The target was the photosystem II oxygen evolving complex protein PsbP from Deinococcus, possibly a single domain of it. The binding site spread across several strands, the loops joining them and a neighboring helix, and it mixed nonpolar patches with charged side chains.

Target sequence: MKVLRTLFPVALLAGTLAGAQTLVPLSDPKLPFRFSHPQGWLGVDLGDRASGVSMVSAKAPPATMIRLLFVPKNGKAINVVQELGGFEQGLKSTGVTLKTLTSRAASYGGVSGTEREYQLSKGKDVLRMRVWFGNGSKNLYSFQLTDTAARYAAANALYTKVLATVRF

Starting binder sequence: MDTKELEALEKKFDDALEDLRKLYEEVKNIDEEKAEETLATISLVAFMKEITVAPFKVMKKLWEKYAGN

Backbone model:
Amino acid sequence: MKVLRTLFPVALLAGTLAGAQTLVPLSDPKLPFRFSHPQGWLGVDLGDRASGVSMVSAKAPPATMIRLLFVPKNGKAINVVQELGGFEQGLKSTGVTLKTLTSRAASYGGVSGTEREYQLSKGKDVLRMRVWFGNGSKNLYSFQLTDTAARYAAANALYTKVLATVRF
Amino acid sequence: MDTKELEALEKKFDDALEDLRKLYEEVKNIDEEKAEETLATISLVAFMKEITVAPFKVMKKLWEKYAGN
């Protein structure tokens, strides 16, 4: 290892704030929204000019994942509930057992949509997801949280704070 | 999301899985509890990889539907 510039100090800060998480603002001209994200989380740049941003926690694997995605509508009408149905069929195509725990109308940053929470099971393994599809004026948005069942309550509380910061 | 970016995401999962498999091989005959924890973690990471790809297929389909395909 040639240079370990910031690893140790960042790890100490991330580990010292049990149950508390500072949010850091992010404004990127490539994104059609701005938001604040948990300090110390690692960005996963997918390189997709039309996809958004993904970030993962520094927790033990599997990491908690937040994804804030968008797709241009190009003037076409969309039905959010139908698009969520397609997303669900995509999940089911992996052979998982999908259980919808909640489904509700939800708005973030003034954009209306539908939000669902799921339990995904495969054998003994269980994951939880929270997914919002939003019908923006120029974009369809898809905002997602994925975590283990054990960590979901805490991750969901943090994710709710992140979503509250989203502005279009 | 194009195919290259999906491949990069899949590679990140595959690299994590490879590291975990190496850890399993290191501990499997030394520390049974750690070995079991590592196998459970491998299973969960593989599962998370699978469900991450499925939303990409939906988003690519939506992109093609709205972006002028």

The binder was a 69-residue minibinder that met the target with two helices. Helix 1 lay near the target's Val44, Leu46 and Met65, while helix 2 ran from the target's Pro61 and Pro62, past Leu127 and Phe87, to Val71 and Pro72. All structures and binding outcomes here are predictions from modeled complexes, not measurements. Each variant was built on the best design so far, called the reference, and compared with it.

The first variant combined Glu5→Asp in helix 1 with Glu50→Tyr in helix 2. Glu5 had only grazed the target's Asp48, whereas Glu50 formed a salt bridge with the target's Lys122. The predicted outcome, relative to the starting design, was a large loss. The complex could not be modeled reliably, so the new contacts were unknown. Tyrosine cannot form that salt bridge, a plausible cause, but the two mutations were not separated.

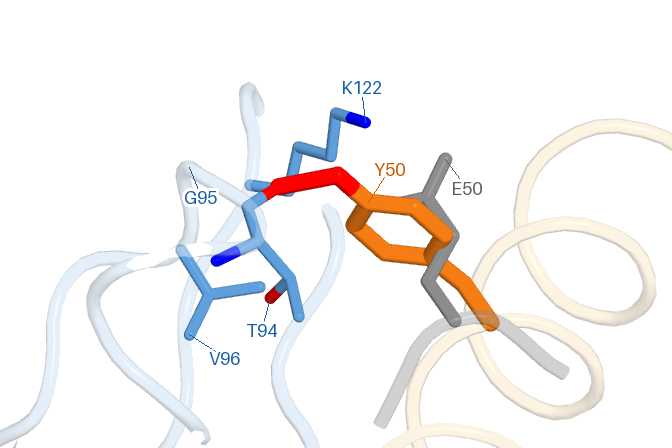
Glu50→Tyr near the target's Thr94, Val96 and Lys122, with the old side chain in gray, the new one in orange and target residues in blue. Only one of the repeated predictions is pictured each time, with dashes for its possible hydrogen bonds; the text counts only contacts that most of the models share.

Trp63→Tyr changed a residue near the end of helix 2 that rested on the target's Val71 and Pro72. The predicted effect on binding was null, and the reference stood. Tyrosine touched the same residues, suggesting that a smaller aromatic ring could cover this patch about as well.

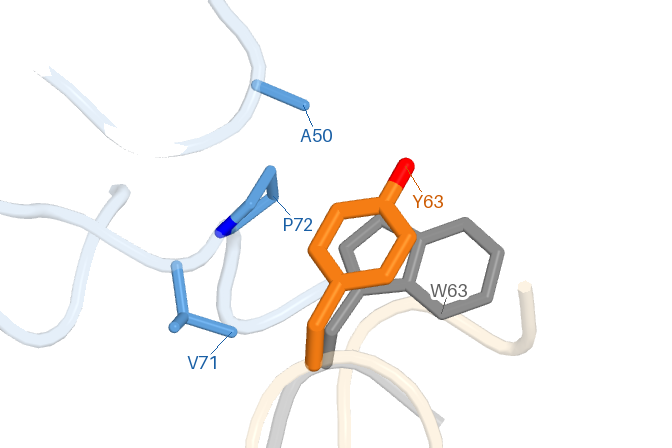
Trp63→Tyr beside the target's Ala50, Val71 and Pro72.

Leu9→Phe and Lys65→Leu came together. In helix 1, Leu9 had leaned on the target's Leu46. In helix 2, Lys65 had made a salt bridge with the target's Glu83 and a backbone hydrogen bond to its Lys76. Modeled against the target, the variant lost affinity and was dropped. Phe9 lay against the target's Val44 and Ser54 instead, and Leu65 kept only the backbone bond. Either the bulkier ring or the change in charge could have been responsible.

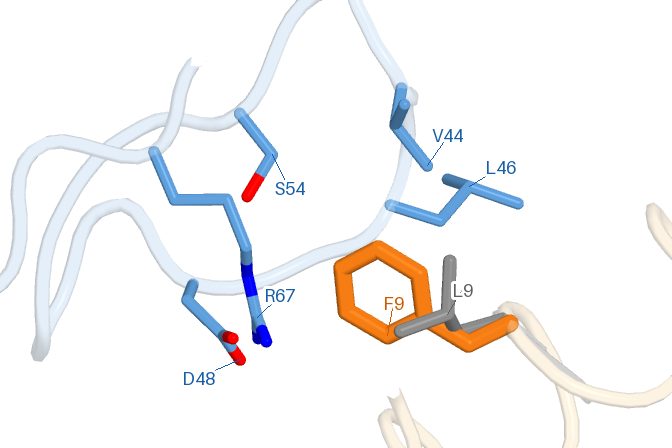
Leu9→Phe among the target's Val44, Leu46, Asp48, Ser54 and Arg67.

Val58→Ala shortened a helix 2 side chain that sat against the target's Gly86. Compared with the reference, the computed outcome was a loss. Alanine made only faint contact with the target's Gly90. Glycines leave a helix surface open, and valine probably filled that space better than a lone methyl group could.

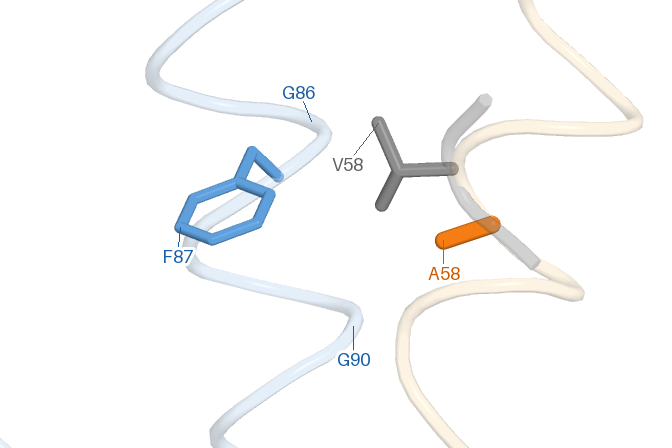
Val58→Ala facing the target's Gly86, Phe87 and Gly90.

Phe47→Trp enlarged a helix 2 residue nestled among the target's Val96, Leu120, Ser121, Lys122, Asp125, Val126 and Leu127. Its predicted effect on binding was unfavorable. No dependable binding geometry emerged, but a reasonable inference is that this pocket suited the shape of a phenyl ring and did not readily accept the larger indole.

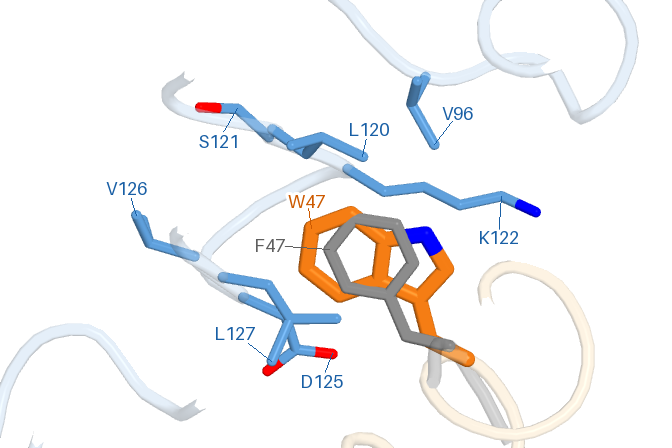
Phe47→Trp near the target's Val96, Leu120, Lys122, Asp125 and Leu127.

Phe47→Arg placed a long, charged side chain at the same position. This variant showed a large loss in predicted affinity, so phenylalanine stayed. Again the binder's placement was uncertain. Although the target's Asp125 was nearby, arginine would presumably have brought a charge against nonpolar residues and close to the target's Lys122, while giving up the ring's fit.

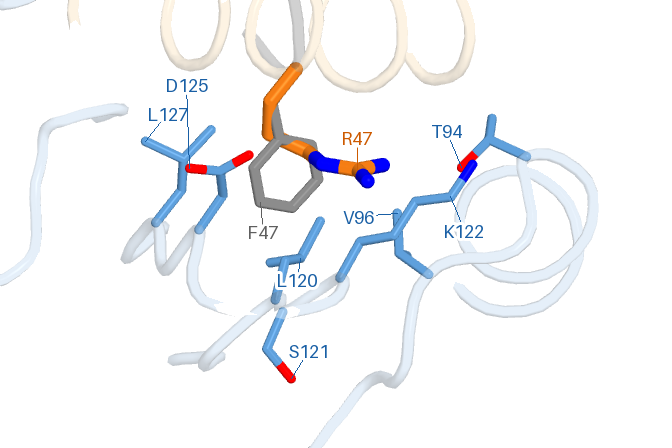
Phe47→Arg near the target's Val96, Leu120, Lys122, Asp125 and Leu127.

Leu44→Phe altered a helix 2 residue touching the target's Pro62 and Asp125. The predicted outcome was a wash, and leucine was retained. The ring kept both contacts and reached the target's Leu127 and Thr148, but the binder's Phe13 and Thr41 lost touch with the target's Met65 and Pro61, respectively. Gains in one place may have been offset in another.

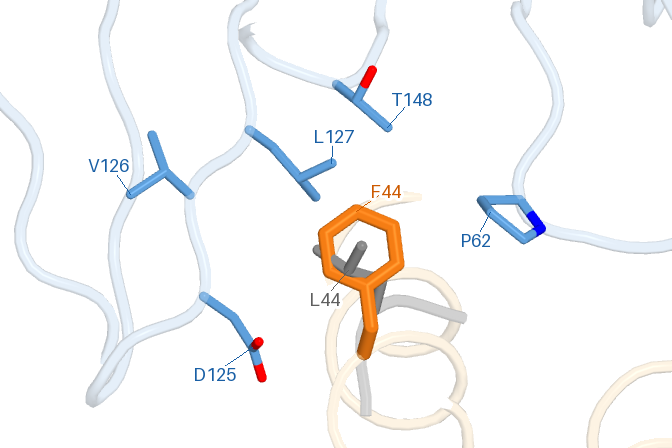
Leu44→Phe beside the target's Pro62, Asp125, Leu127 and Thr148.

Lys12→Tyr replaced a helix 1 residue whose contact had been with the target's Val44. The computed effect on binding was strongly favorable, and this variant became the reference. Tyrosine still touched Val44, extended to the target's Val56, Lys59, Ala60 and Pro61, and hydrogen-bonded to the backbone of its Ala58. The binder's Phe13 and Ala16 also settled against the target's Pro61. A bulky, uncharged side chain probably suited this largely nonpolar surface better than lysine had.

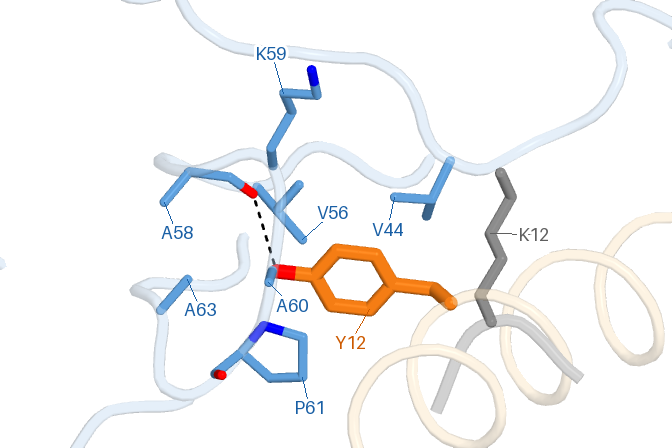
Lys12→Tyr among the target's Val44, Val56, Ala58, Lys59, Ala60 and Pro61.

Tyr12→Met was then paired with Thr52→Asp. Tyr12 held the contacts just described, while Thr52, in helix 2, lay against the target's Met65 and Arg67 and made a backbone hydrogen bond with the arginine. The variant showed essentially no change in predicted affinity and was not adopted. Met12 touched the target's Lys59 and Pro62 without the bond to Ala58, and Asp52 kept the Met65 contact and the bond to Arg67. Tyrosine's hydrogen bond may therefore have been dispensable, unless the aspartate compensated for its loss.

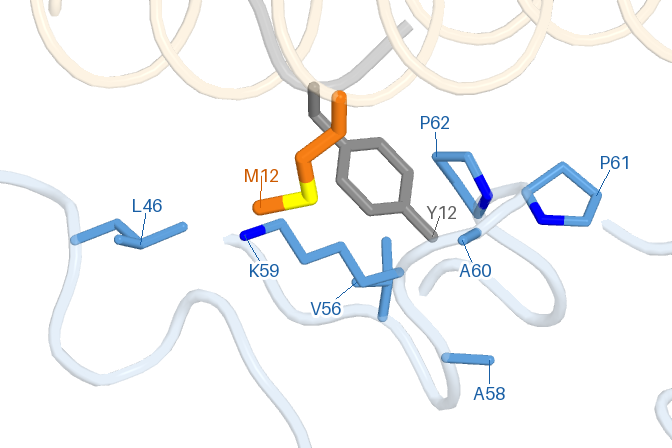
Tyr12→Met near the target's Val56, Ala58, Lys59, Pro61 and Pro62.

Asp2→Tyr changed the loop at the binder's N-terminus, where Asp2 touched the target's Ala50 and sat near the like-charged Asp48. Against the reference, the modeled outcome was a wash. Tyrosine found no lasting partner on the target. Any repulsion it relieved was probably minor at this exposed end of the chain.

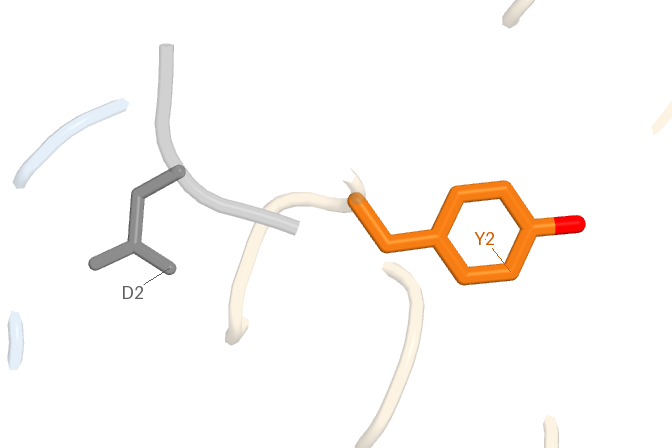
Asp2→Tyr, with the old binder laid onto the new pose and no target residue close enough to be drawn.

Ser43→Glu replaced a helix 2 residue that hydrogen-bonded to the target's Asp125. The predicted effect was null, and serine stayed. Glutamate lost the bond and put a negative charge near that aspartate. These contacts do not explain the absence of a penalty, although exposure to water could have softened both changes.

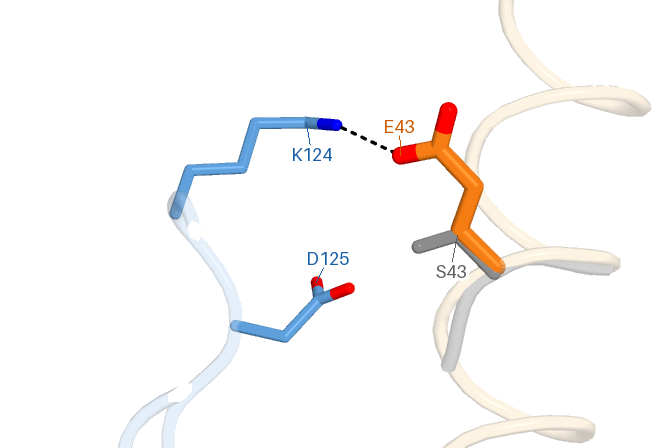
Ser43→Glu next to the target's Lys124 and Asp125.

Trp63→Tyr returned alongside Ala67→Gly, near the binder's C-terminus. In the current reference, Trp63 rested on the target's Val71, and Ala67 just brushed its Asn74. Computed affinity was about unchanged, so neither mutation was kept. Tyr63 touched the target's Val71 and Pro72, and Gly67 formed a backbone-to-backbone hydrogen bond with that proline. This end of the binder seemed to tolerate modest changes.

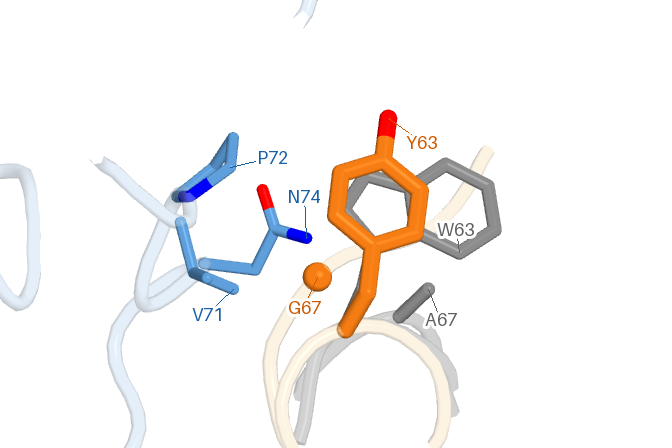
Trp63→Tyr and Ala67→Gly near the target's Val71, Pro72 and Asn74.

Met48→Trp was combined with Lys65→Glu, both in helix 2. Met48 had lain against the target's Pro62 and Leu127, and Lys65 still had its salt bridge to the target's Glu83 and backbone bond to Lys76. The predicted outcome was a gain, and both mutations entered the reference. Trp48 kept methionine's partners and added the target's Ala63, Met65, Thr146 and Asp147, while Glu65 made no persistent contact. The broad indole filling spare room is the likelier explanation, but neither mutation was tested alone.

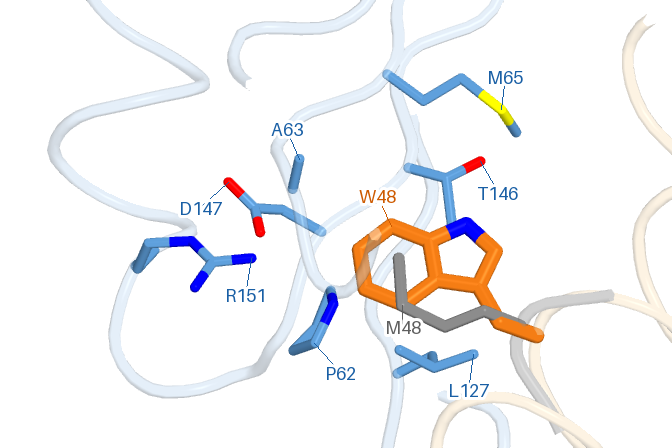
Met48→Trp among the target's Pro62, Ala63, Met65, Leu127, Thr146 and Asp147.

Glu5→Asp reappeared with Glu65→Asn. By now the binder's Glu5 touched the target's Leu69, hydrogen-bonded to its Ser54 and formed a salt bridge with its Arg67, whereas Glu65 had no regular partner. The modeled effect on binding was null, leaving the reference in place. The shorter Asp5 gave up those interactions and sat near the target's negative Asp48, while Asn65 made the backbone bond to the target's Lys76. The changes may have canceled or each mattered little. The result also hinted that Glu50→Tyr had caused the first variant's predicted loss, though the background differed.

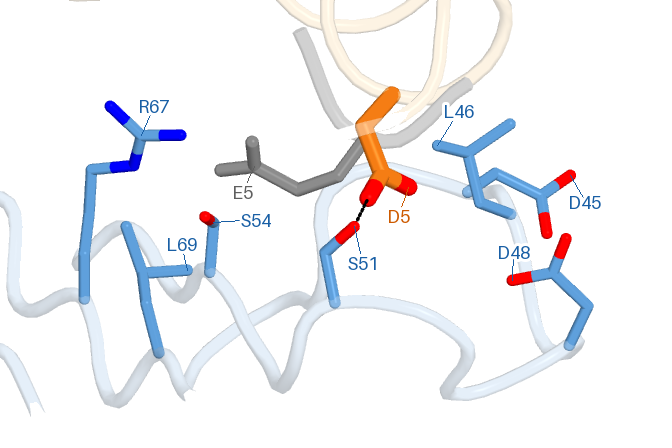
Glu5→Asp near the target's Asp48, Ser54, Arg67 and Leu69.

Phe13→Asp changed a helix 1 ring that lay against the target's Pro61. The variant showed a large drop in predicted affinity and was discarded. Aspartate hardly reached the proline, and the binder's Ala8 and Leu9 lost target contacts too. A short, charged side chain was probably a poor partner for this nonpolar surface, and losing the ring may have unsettled the helix's position.

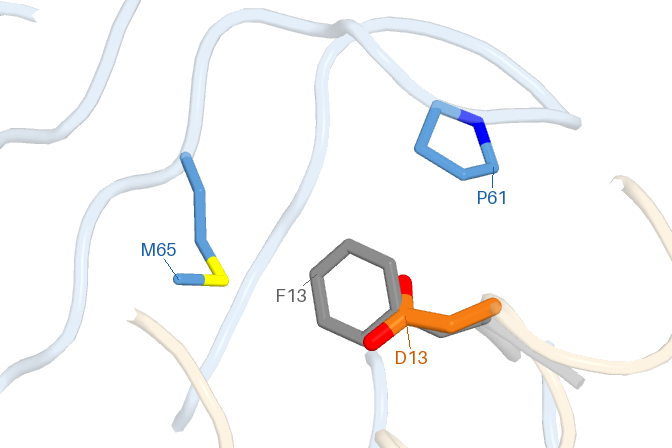
Phe13→Asp facing the target's Pro61 and Met65.

Pro55→Glu replaced a proline within helix 2 that touched the target's Phe87, Gly90 and Leu91. The computed outcome, relative to the reference, was a gain, and the mutation was kept. Glutamate stayed against Phe87, formed a salt bridge with the target's Arg67 and hydrogen-bonded to its Gln144. It probably satisfied polar groups that proline could not, and restoring a backbone NH may also have steadied the helix.

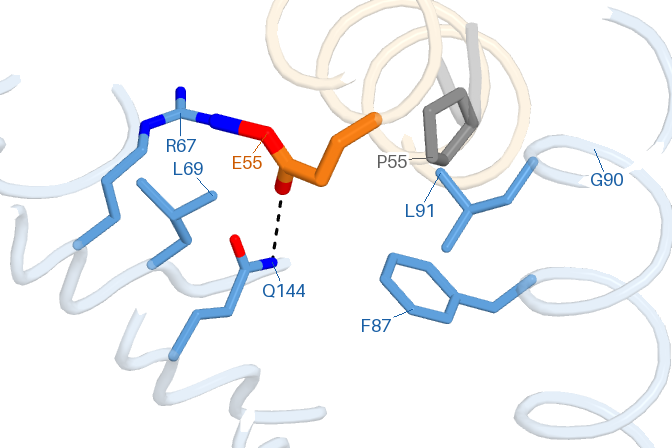
Pro55→Glu among the target's Arg67, Phe87, Gly90, Leu91 and Gln144.

That variant was the best design overall, carrying Lys12→Tyr, Met48→Trp, Pro55→Glu and Lys65→Glu. Its interface was modeled with confidence, and it was predicted to bind far better than the starting design.

Final binder sequence: MDTKELEALEKYFDDALEDLRKLYEEVKNIDEEKAEETLATISLVAFWKEITVAEFKVMKKLWEEYAGN

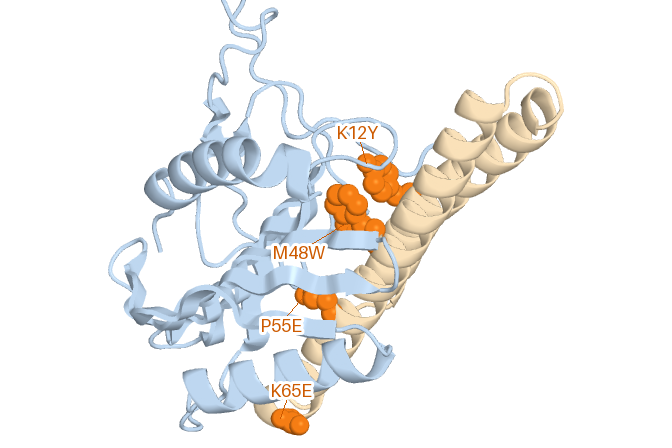
The whole final complex, with the target in pale blue, the binder in pale orange and side chains that differ from the start as orange spheres.

For this target, the predictions favored a largely nonpolar interface with a few well-placed charges. On binder helix 1, they favored a bulky, uncharged residue at position 12, with tyrosine the best supported, and phenylalanine at 13, both against the target's loop around Pro61. On helix 2, they favored phenylalanine at 47 in the pocket by the target's Leu120 and Leu127, valine at 58 against the target's glycine-bearing helix, and glutamate at 55 reaching the target's Arg67 and Gln144. Tryptophan at binder position 48 and glutamate at 50, opposite the target's Lys122, also looked worth keeping, though that evidence came from paired mutations.

The substitutions tried at binder positions 2, 43, 44, 63 and 67 made little predicted difference, even when they added contacts. What the predictions argued against was a larger or charged residue at 47, a short acidic one at 13 and a smaller one at 58, along with the pairings of Asp5 with Tyr50 and Phe9 with Leu65.